Biochemist: The site is mostly beta strand, with greasy side chains lying among charged ones. How does a nanobody cover the former without stranding the latter away from water? The target is a nuclear transport factor 2 family protein from Azospirillum, or possibly one domain of it.

Target sequence: MWEQEQLALQCCERMSRRFYWLLDRHETDQILGMVHEACTWMRAGAPHTGHEAMRRIMDGRPRDVLGRHLVCNAVAGMTGPDEIEVTFDLLYQAAPKPAEPGGPALPQPARLLSGLDRYRREGGAWTLVFKEVPPLF

Starting nanobody: QVQLVESGGGLVQAGGSLRLSCAASGIISSSFSGAWYRQDPGKQRALVARISFLGITIYDDSVKGRFTISRDNAKNTVHLQMNSLKPEDTAVYYCNAIVSSKPPLYWGQGTQVTVSS

Predicted structure:
């Protein structure tokens, strides 16, 4: 029991990291495979619910920049028998793609955000049901 | 089934204080996260403050140093202490608690805060 709970916490922490690994690579279909069909992504105080709404957000990201979301300090906790909450720091830095291979990048200032993900277990599988990642400052 | 009830709003002069409260019923977990959002007419709700299940707090820049979010796990309540209020703080404030992973998210009916100059 305790060991199964620890594995679930680690699984959800990994899912929160994997979300951004995939996001940076524009792998929207793989992201939606771990996302509940009624998941809510809160952005600037507005709820975006469901796969189609989330797809619009993810597919709208610019492709002429090179960026990385670094998930740091992820901590998961059981919030109910089939519910886990993951909190994390998110560091994002991006630069326009260089005009020439190996040319200089002009990096934007890094952004630090504070993230919260909720996961629910149904049928033995964990899926993302809530995400909100406001700026820390 | 979770129900949220906001209270503590009202009319106050600039520089004054209010304490908003959000009571959540039907909660079993002592480790829930709660948040306060505000809504201006014709705009989307905006996050004002959140407290995570670990007690980590996040504030919008416009309220840092003036507002304090807290929770009382024994009473399943989340509070927003609003000090040094300004007319631009005028809005409907909504409580949100993430106490169940079942969609949809639960919101209360809101509480009006009006700050006169």
């Amino acid at each position: 029991m305790w060991e199964q709970e620890q594995l679930a916490l680690q699984c959800c922490e990994r899912m929160s990291r994997r979300f951004y690994w995939l996001l940076d690579r524009h792998e929207t279909d793989q992201i939606l495979g771990m996302v509940h069909e009624a998941c809510t992504w809160m952005r600037a105080g507005a709820p975006h619910t469901g796969h189609e709404a989330m797809r619009r957000i993810m597919d709208g990201r610019p492709r002429d920049v090179l960026g990385r979301h670094l998930v740091c300090n992820a901590v998961a906790g059981m919030t109910g028998p089939d519910e886990i909450e993951v909190t994390f720091d998110l560091l994002y830095q991006a630069a326009p793609k260089p005009a020439e291979p190996g040319g200089p990048a002009l990096p934007q200032p890094a952004r630090l955000l504070s993230g919260l993900d909720r996961y629910r277990r149904e049928g033995g599988a964990w899926t993302l049901v809530f995400k909100e990642v406001p700026p820390l400052f | 089934q979770v129900q949220l009830v906001e209270s503590g709003g009202g009319l106050v002069q600039a520089g004054g204080s209010l304490r908003l409260s959000c009571a959540a019923s039907g909660i079993i977990s002592s480790s829930f996260s709660g948040a306060w959002y505000r809504q201006d007419p014709g705009k989307q709700r905006a996050l004002v403050a959140r407290i995570s299940f670990l007690g980590i707090t996040i504030y919008d820049d416009s309220v840092k140093g003036r507002f304090t979010i807290s929770r009382d796990n024994a009473k399943n309540t989340v509070h927003l202490q609003m000090n040094s209020l300004k007319p631009e703080d005028t809005a409907v404030y909504y409580c949100n608690a993430i106490v169940s992973s079942k969609p949809p998210l639960y919101w209360g009916q809101g509480t009006q805060v009006t700050v006169s100059s």

Structural biologist: The starting design has no reliable predicted pose. Every structure and every shift in binding here is computed, not measured. Numbering runs sequentially along each chain, with no antibody scheme.

Biochemist: In the binder's CDR3 loop, does changing serine 100 to threonine and proline 103 to serine tend to improve or spoil binding?

Structural biologist: Neither, in the prediction. Thr100 only grazes the target's Glu83 and Arg118, and Ser103 finds no lasting partner. The starting design stays.

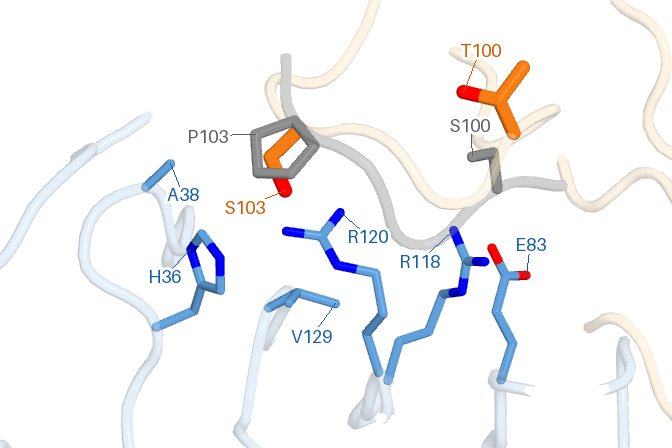
Serine 100 to threonine and proline 103 to serine near the target's Glu83, Arg118 and Arg120, with old side chains gray, new ones orange and target residues blue. In every panel, a dashed line is a polar contact in that particular model; only those that persist from model to model count as bonds in the text.

Biochemist: Does binding rise after changing asparagine 96 to tyrosine, in CDR3?

Structural biologist: Yes, predicted binding rises. A pose emerges in which Tyr96 lies against the target's Glu132 and hydrogen bonds to it. The longer side chain plausibly reaches a carboxylate that asparagine cannot. This becomes the best design so far, the basis for comparison until another beats it.

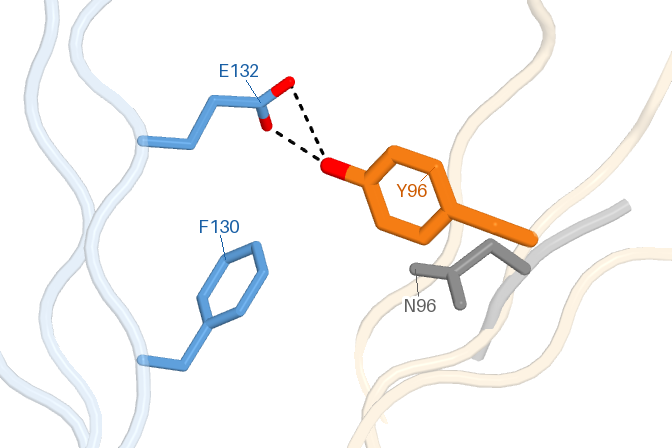
Asparagine 96 to tyrosine, with the target's Phe130 and Glu132.

Biochemist: Is changing serine 30 in CDR1 and serine 100 both to aspartate likely to strengthen binding?

Structural biologist: No, it is predicted to weaken it greatly, leaving no dependable pose. Ser30 only brushed the target's Thr79, but Ser100 hydrogen bonded to its Glu83. Aspartate there would set acid against acid, a likely cause, though neither change is isolated. Both are dropped.

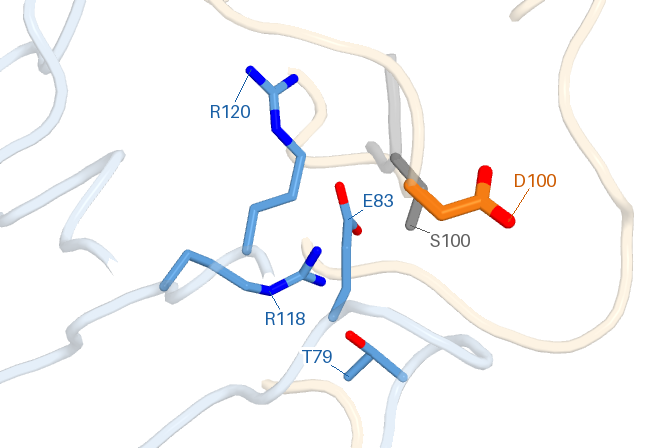
Serine 100 to aspartate, with the target's Thr79, Glu83 and Arg118.

Biochemist: What does phenylalanine 53 to leucine, in CDR2, do to binding?

Structural biologist: It strengthens predicted binding and is kept. Like phenylalanine, leucine rests on the target's Thr79 and bonds through its backbone to Glu85. The difference lies around it: the binder's Ser52 and Leu54 gain hydrogen bonds to Glu85, and Leu54 meets Thr79, while its Ser33, Arg50 and Ser101 lose hydrogen bonds. The smaller side chain may let CDR2 settle closer.

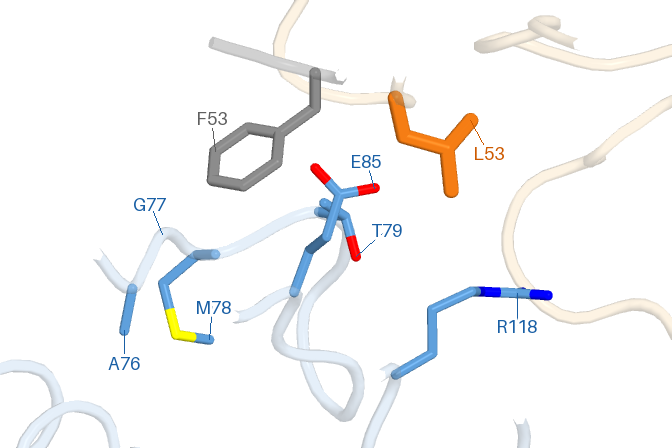
Phenylalanine 53 to leucine, with the target's Thr79 and Glu85.

Biochemist: Take leucine 54 to histidine and isoleucine 58 to tyrosine in CDR2, with tyrosine 106 to histidine in CDR3. Do they tend to help or harm?

Structural biologist: They do great harm to predicted binding, and the pose becomes uncertain. On the target, Leu54 covered Gly77, Thr79 and Glu85, Ile58 touched Ser114, and Tyr106 lay on Met42 and Pro47 while bonding to Thr40. With all those patches altered, blame cannot be assigned. None is kept.

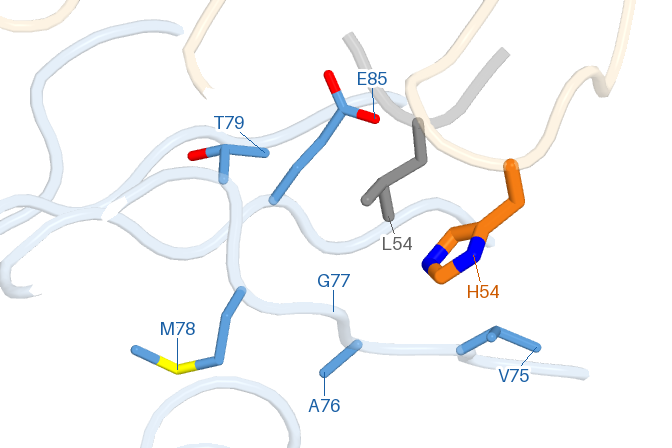
Leucine 54 to histidine, with the target's Gly77, Thr79 and Glu85.

Biochemist: Does binding rise with tyrosine 96 back to asparagine, plus serine 101 to glycine in CDR3?

Structural biologist: No, computed binding falls, so the pair is discarded. Tyr96 touched the target's Met42 and Phe130 as well as bonding to Glu132, whereas asparagine scarcely reaches Met42. Gly101 lacks the backbone bond that serine made to the target's Glu83, and other CDR3 contacts slip too.

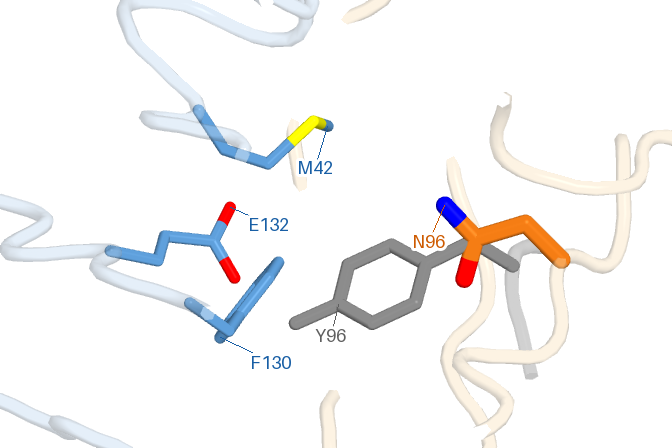
Tyrosine 96 to asparagine, with the target's Met42, Phe130 and Glu132.

Biochemist: Is tyrosine 96 to asparagine alone likely to strengthen binding?

Structural biologist: No, the predicted loss is large, and no trustworthy pose remains. This isolates the value of tyrosine's ring and hydroxyl, so Tyr96 stays. The milder loss in the previous variant suggests that Gly101 cushioned the blow.

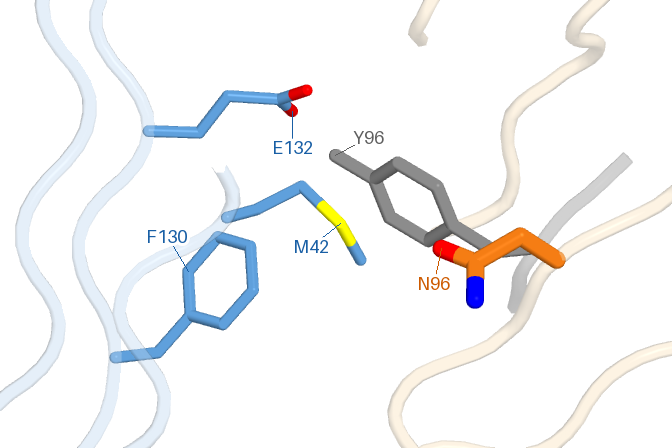
Tyrosine 96 to asparagine as a single change, with the target's Met42, Phe130 and Glu132.

Biochemist: What do serine 101 to glycine and proline 103 to isoleucine do together?

Structural biologist: They strengthen modelled binding, and both carry forward. Proline had no steady partner, while Ile103 nestles against the target's His36, Ala38, Arg120 and Val129. Gly101 keeps the backbone bond to Glu83 and adds one to Arg120. The binder's Leu105 takes over from its Pro104 on the target's Phe130, though Val99 and Tyr106 lose hydrogen bonds. A more flexible loop may help seat the isoleucine, but the credit cannot be divided.

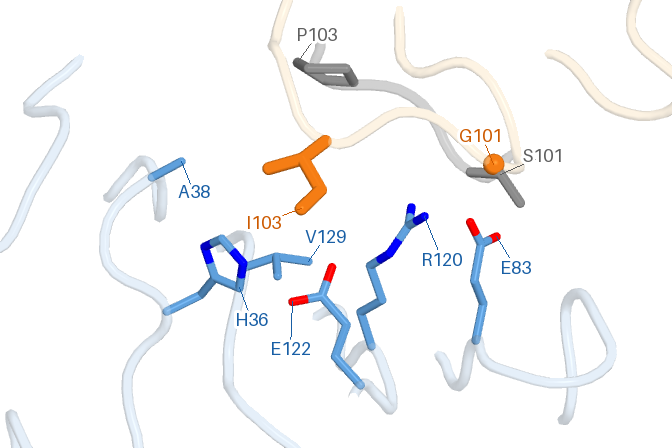
Proline 103 to isoleucine and serine 101 to glycine, with the target's His36, Ala38, Glu83, Arg120 and Val129.

Biochemist: Does leucine 54 to arginine tend to improve or spoil binding?

Structural biologist: It spoils predicted binding, so leucine stays. Arginine keeps the packing and adds a salt bridge to the target's Glu85, with hydrogen bonds to Thr87 and the Val75 backbone. However, leucine's backbone bond to Glu85 goes, as does the contact of the binder's Ser52 with the target's Leu116. Perhaps the new bonds do not repay the cost of stripping water from a charge.

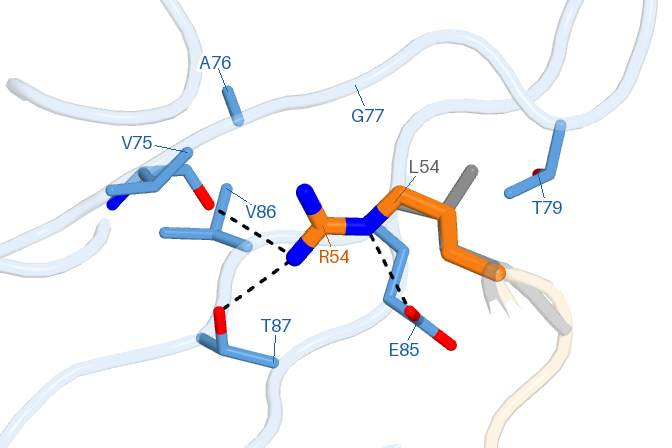
Leucine 54 to arginine, with the target's Val75, Glu85 and Thr87.

Biochemist: Does binding rise after isoleucine 98 to arginine, in CDR3?

Structural biologist: No, predicted binding falls steeply, with no credible pose, and the change is dropped. Ile98 sat against the target's Arg118 and Phe130. Arginine would put a positive charge beside another, in a spot that seems to suit a nonpolar chain.

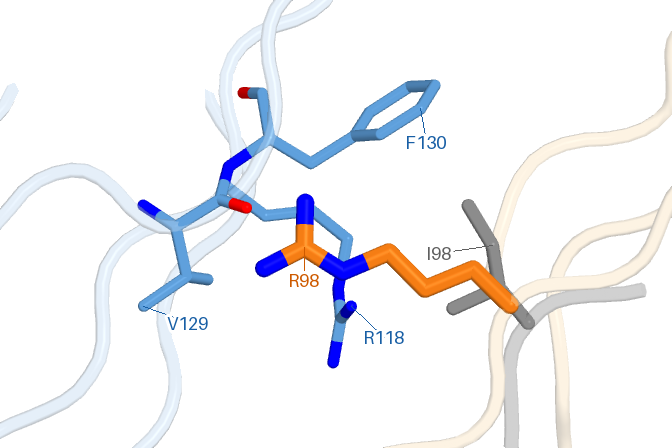
Isoleucine 98 to arginine, laid onto the earlier design's pose, with the target's Arg118 and Phe130.

Biochemist: Are phenylalanine 32 to isoleucine in CDR1 and valine 99 to isoleucine in CDR3 likely to strengthen binding?

Structural biologist: Yes, the prediction improves, and both are kept. The contacts do not explain it. Position 32 has no steady partner either way, position 99 still just skims the target's Arg118, and the binder's Tyr96 even loses touch with the target's Met42.

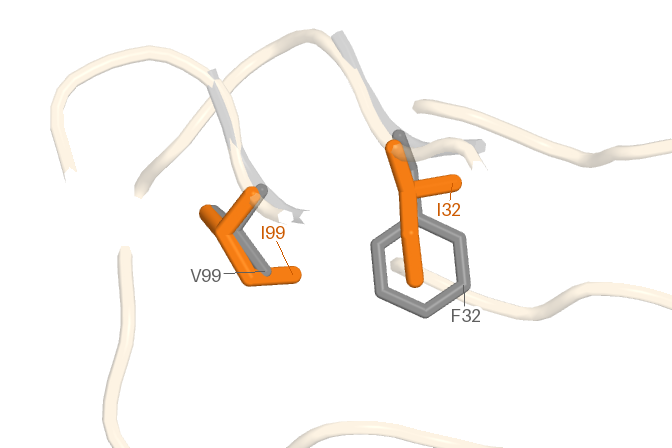
Valine 99 to isoleucine and phenylalanine 32 to isoleucine, with no target residue close enough to be drawn.

Biochemist: What does tyrosine 96 to leucine do?

Structural biologist: It weakens predicted binding and is not kept. Leucine gives up the packing on the target's Phe130 and Glu132, cannot hydrogen bond, and hardly meets Met42. With the asparagine variants, this suggests that neither greasiness nor polarity is enough without tyrosine's reach.

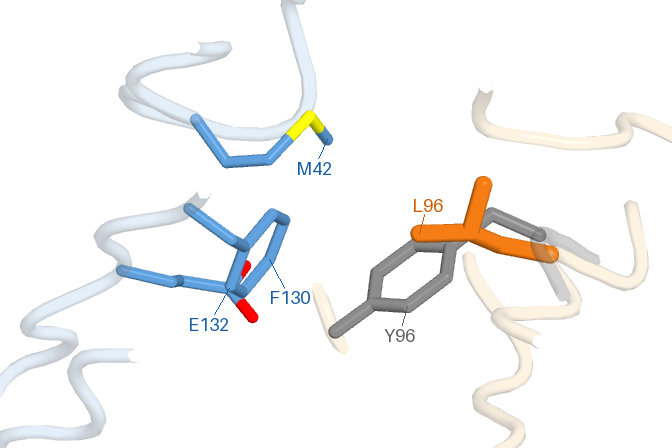
Tyrosine 96 to leucine, with the target's Met42, Phe130 and Glu132.

Biochemist: Do threonine 57 to isoleucine, in CDR2, and isoleucine 98 to methionine tend to improve or spoil binding?

Structural biologist: They seem to do neither in the prediction. Position 57 makes no lasting contact before or after, and Met98 lies on the target's Arg118 and Phe130 as isoleucine did. The best design so far is unchanged.

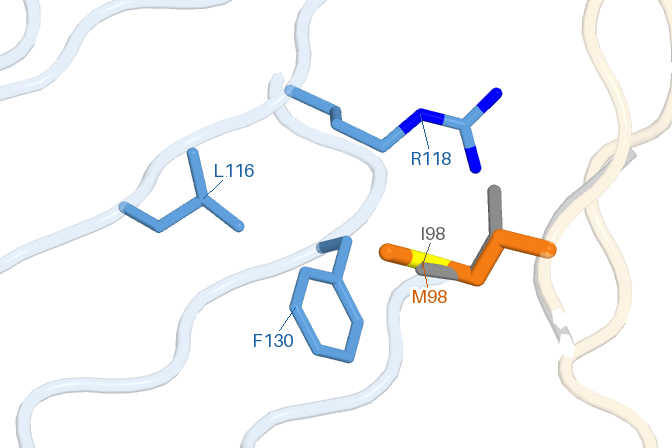
Isoleucine 98 to methionine, with the target's Leu116, Arg118 and Phe130.

Biochemist: Does binding rise if isoleucine 98 to methionine comes with isoleucine 28 to threonine and serine 33 to glycine, both in CDR1?

Structural biologist: Yes, computed binding rises, and all three carry forward. Met98 keeps the target's Phe130 and trades Arg118 for Leu116, a more nonpolar neighbour. The binder's Ile58 regains the target's Ser114, while Leu54 loses its backbone bond to Glu85. Neither CDR1 position makes steady contact, old or new. Since methionine brought no gain in the previous variant, they may act indirectly, perhaps through loop shape.

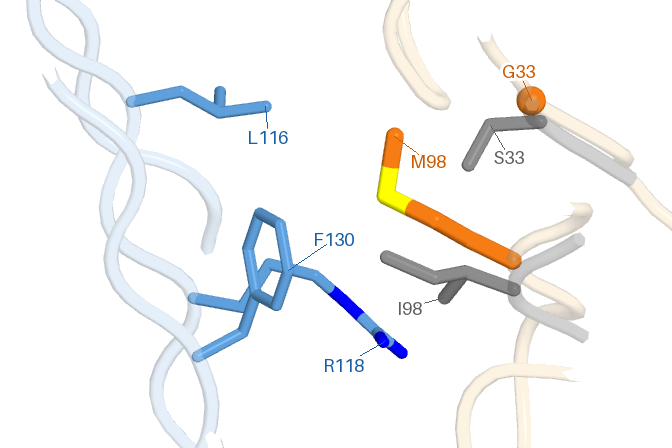
Isoleucine 98 to methionine and serine 33 to glycine, with the target's Leu116, Arg118 and Phe130.

Biochemist: Are arginine 50 to phenylalanine and leucine 54 to lysine in CDR2, with leucine 105 to tryptophan in CDR3, likely to strengthen binding?

Structural biologist: No, they are predicted to weaken it severely, and the pose is no longer reliable. Arg50 lay on the target's Leu116 and formed a salt bridge with Glu132, which phenylalanine cannot do. Lysine brings a charge to position 54, and tryptophan may crowd the spot where Leu105 met the target's Met42 and Phe130. Any could be responsible, and all are dropped.

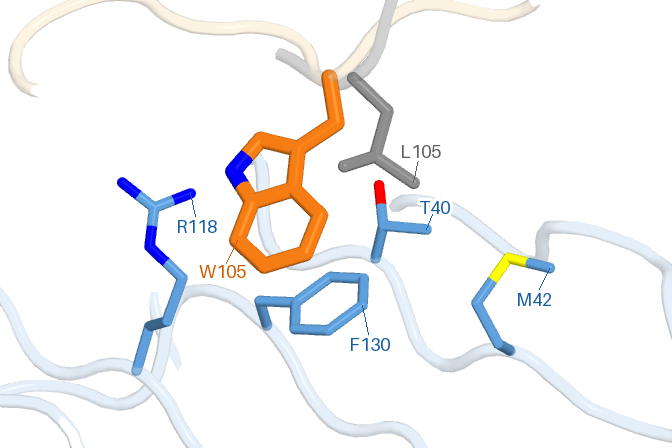
Leucine 105 to tryptophan, laid onto the earlier design's pose, with the target's Met42 and Phe130.

Biochemist: What does leucine 105 to isoleucine do?

Structural biologist: Nothing notable; predicted binding holds steady. Isoleucine, similar in size and greasiness, covers the same Met42 and Phe130 on the target. The binder's Tyr96 regains Met42, but its Ser100 loses the bond to the target's Glu83. Leucine stays.

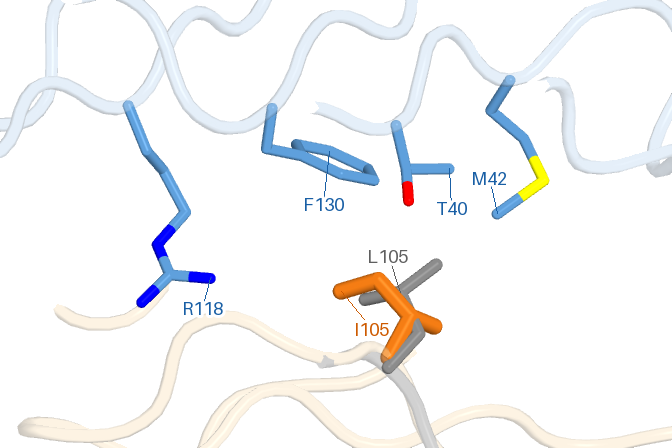
Leucine 105 to isoleucine, with the target's Met42 and Phe130.

Biochemist: Do glycine 101 to serine and leucine 105 to phenylalanine tend to improve or spoil binding?

Structural biologist: They spoil it in the prediction, and neither is kept. Ser101 retains the backbone bonds to the target's Glu83 and Arg120, and Phe105 spreads beyond Met42 and Phe130 to Thr40 and Pro47. Yet the binder's Tyr37, Ser52 and Ser100 lose their hold on Met42, Leu116 and Glu83 respectively. A bulkier ring or a stiffer loop may be shifting the fit.

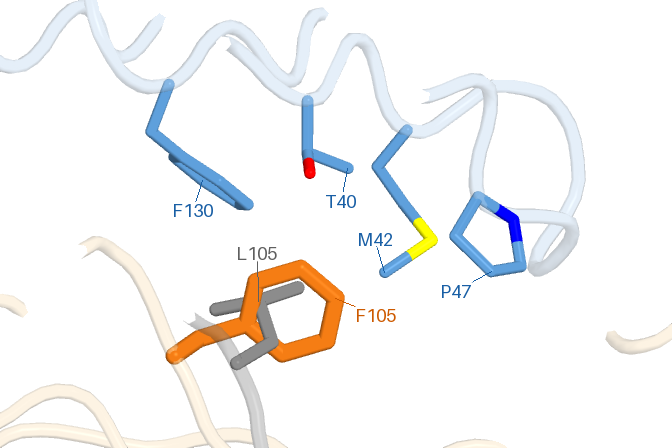
Leucine 105 to phenylalanine, with the target's Thr40, Met42, Pro47 and Phe130.

Biochemist: Does binding rise after arginine 50 to threonine and isoleucine 58 to asparagine?

Structural biologist: No, predicted binding drops sharply, with no convincing pose, so both are discarded. Threonine cannot make Arg50's salt bridge to the target's Glu132, and asparagine replaces the nonpolar chain that rested on Ser114. Both variants lacking Arg50 lose the pose, which suggests it matters, but it is never changed alone.

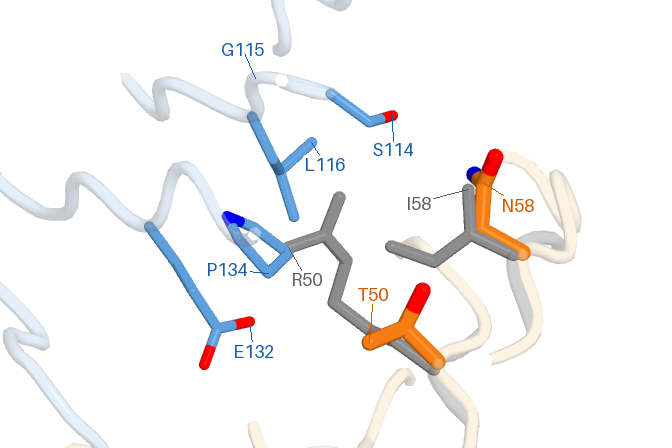
Arginine 50 to threonine and isoleucine 58 to asparagine, laid onto the earlier design's pose, with the target's Ser114, Leu116 and Glu132.

Biochemist: Which design comes out best overall?

Structural biologist: The one carrying Thr28, Ile32, Gly33, Leu53, Tyr96, Met98, Ile99, Gly101 and Ile103. Its predicted binding is far better than the start's, and its modelled interface is confident.

Final nanobody: QVQLVESGGGLVQAGGSLRLSCAASGITSSSIGGAWYRQDPGKQRALVARISLLGITIYDDSVKGRFTISRDNAKNTVHLQMNSLKPEDTAVYYCYAMISGKIPLYWGQGTQVTVSS

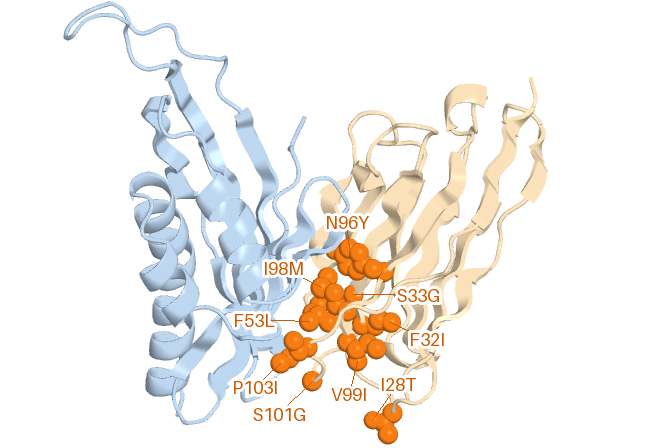
The whole final complex, with the target pale blue, the binder pale orange and side chains that differ from the start as orange spheres.

Biochemist: So what does this target want from a binder?

Structural biologist: The predictions favor partners for its acids, with moderately sized nonpolar side chains alongside. The target's Glu132 is met by the binder's Tyr96, the best supported choice, together with Arg50 and framework Tyr37. Its Glu85 takes hydrogen bonds from Ser52 and the Leu53 backbone, and its Glu83 from Ser100 and the Gly101 backbone. The target's Arg118 and Arg120 bond to the CDR3 backbone.

For packing, they favor leucines at binder positions 53 and 54 over the target's Thr79, methionine or isoleucine at 98 against Phe130, isoleucine at 103 by Val129, and leucine or isoleucine at 105 on Met42 and Phe130, with framework Trp107 covering Met42 and Pro47.

They disfavor replacing the binder's Tyr96 with asparagine or leucine, or putting arginine at 54 or 98. Less certainly, because other changes came along, they warn against an acid at 100, a large ring at 105 and the loss of Arg50. Extra contacts at one position can come with weaker predicted binding overall.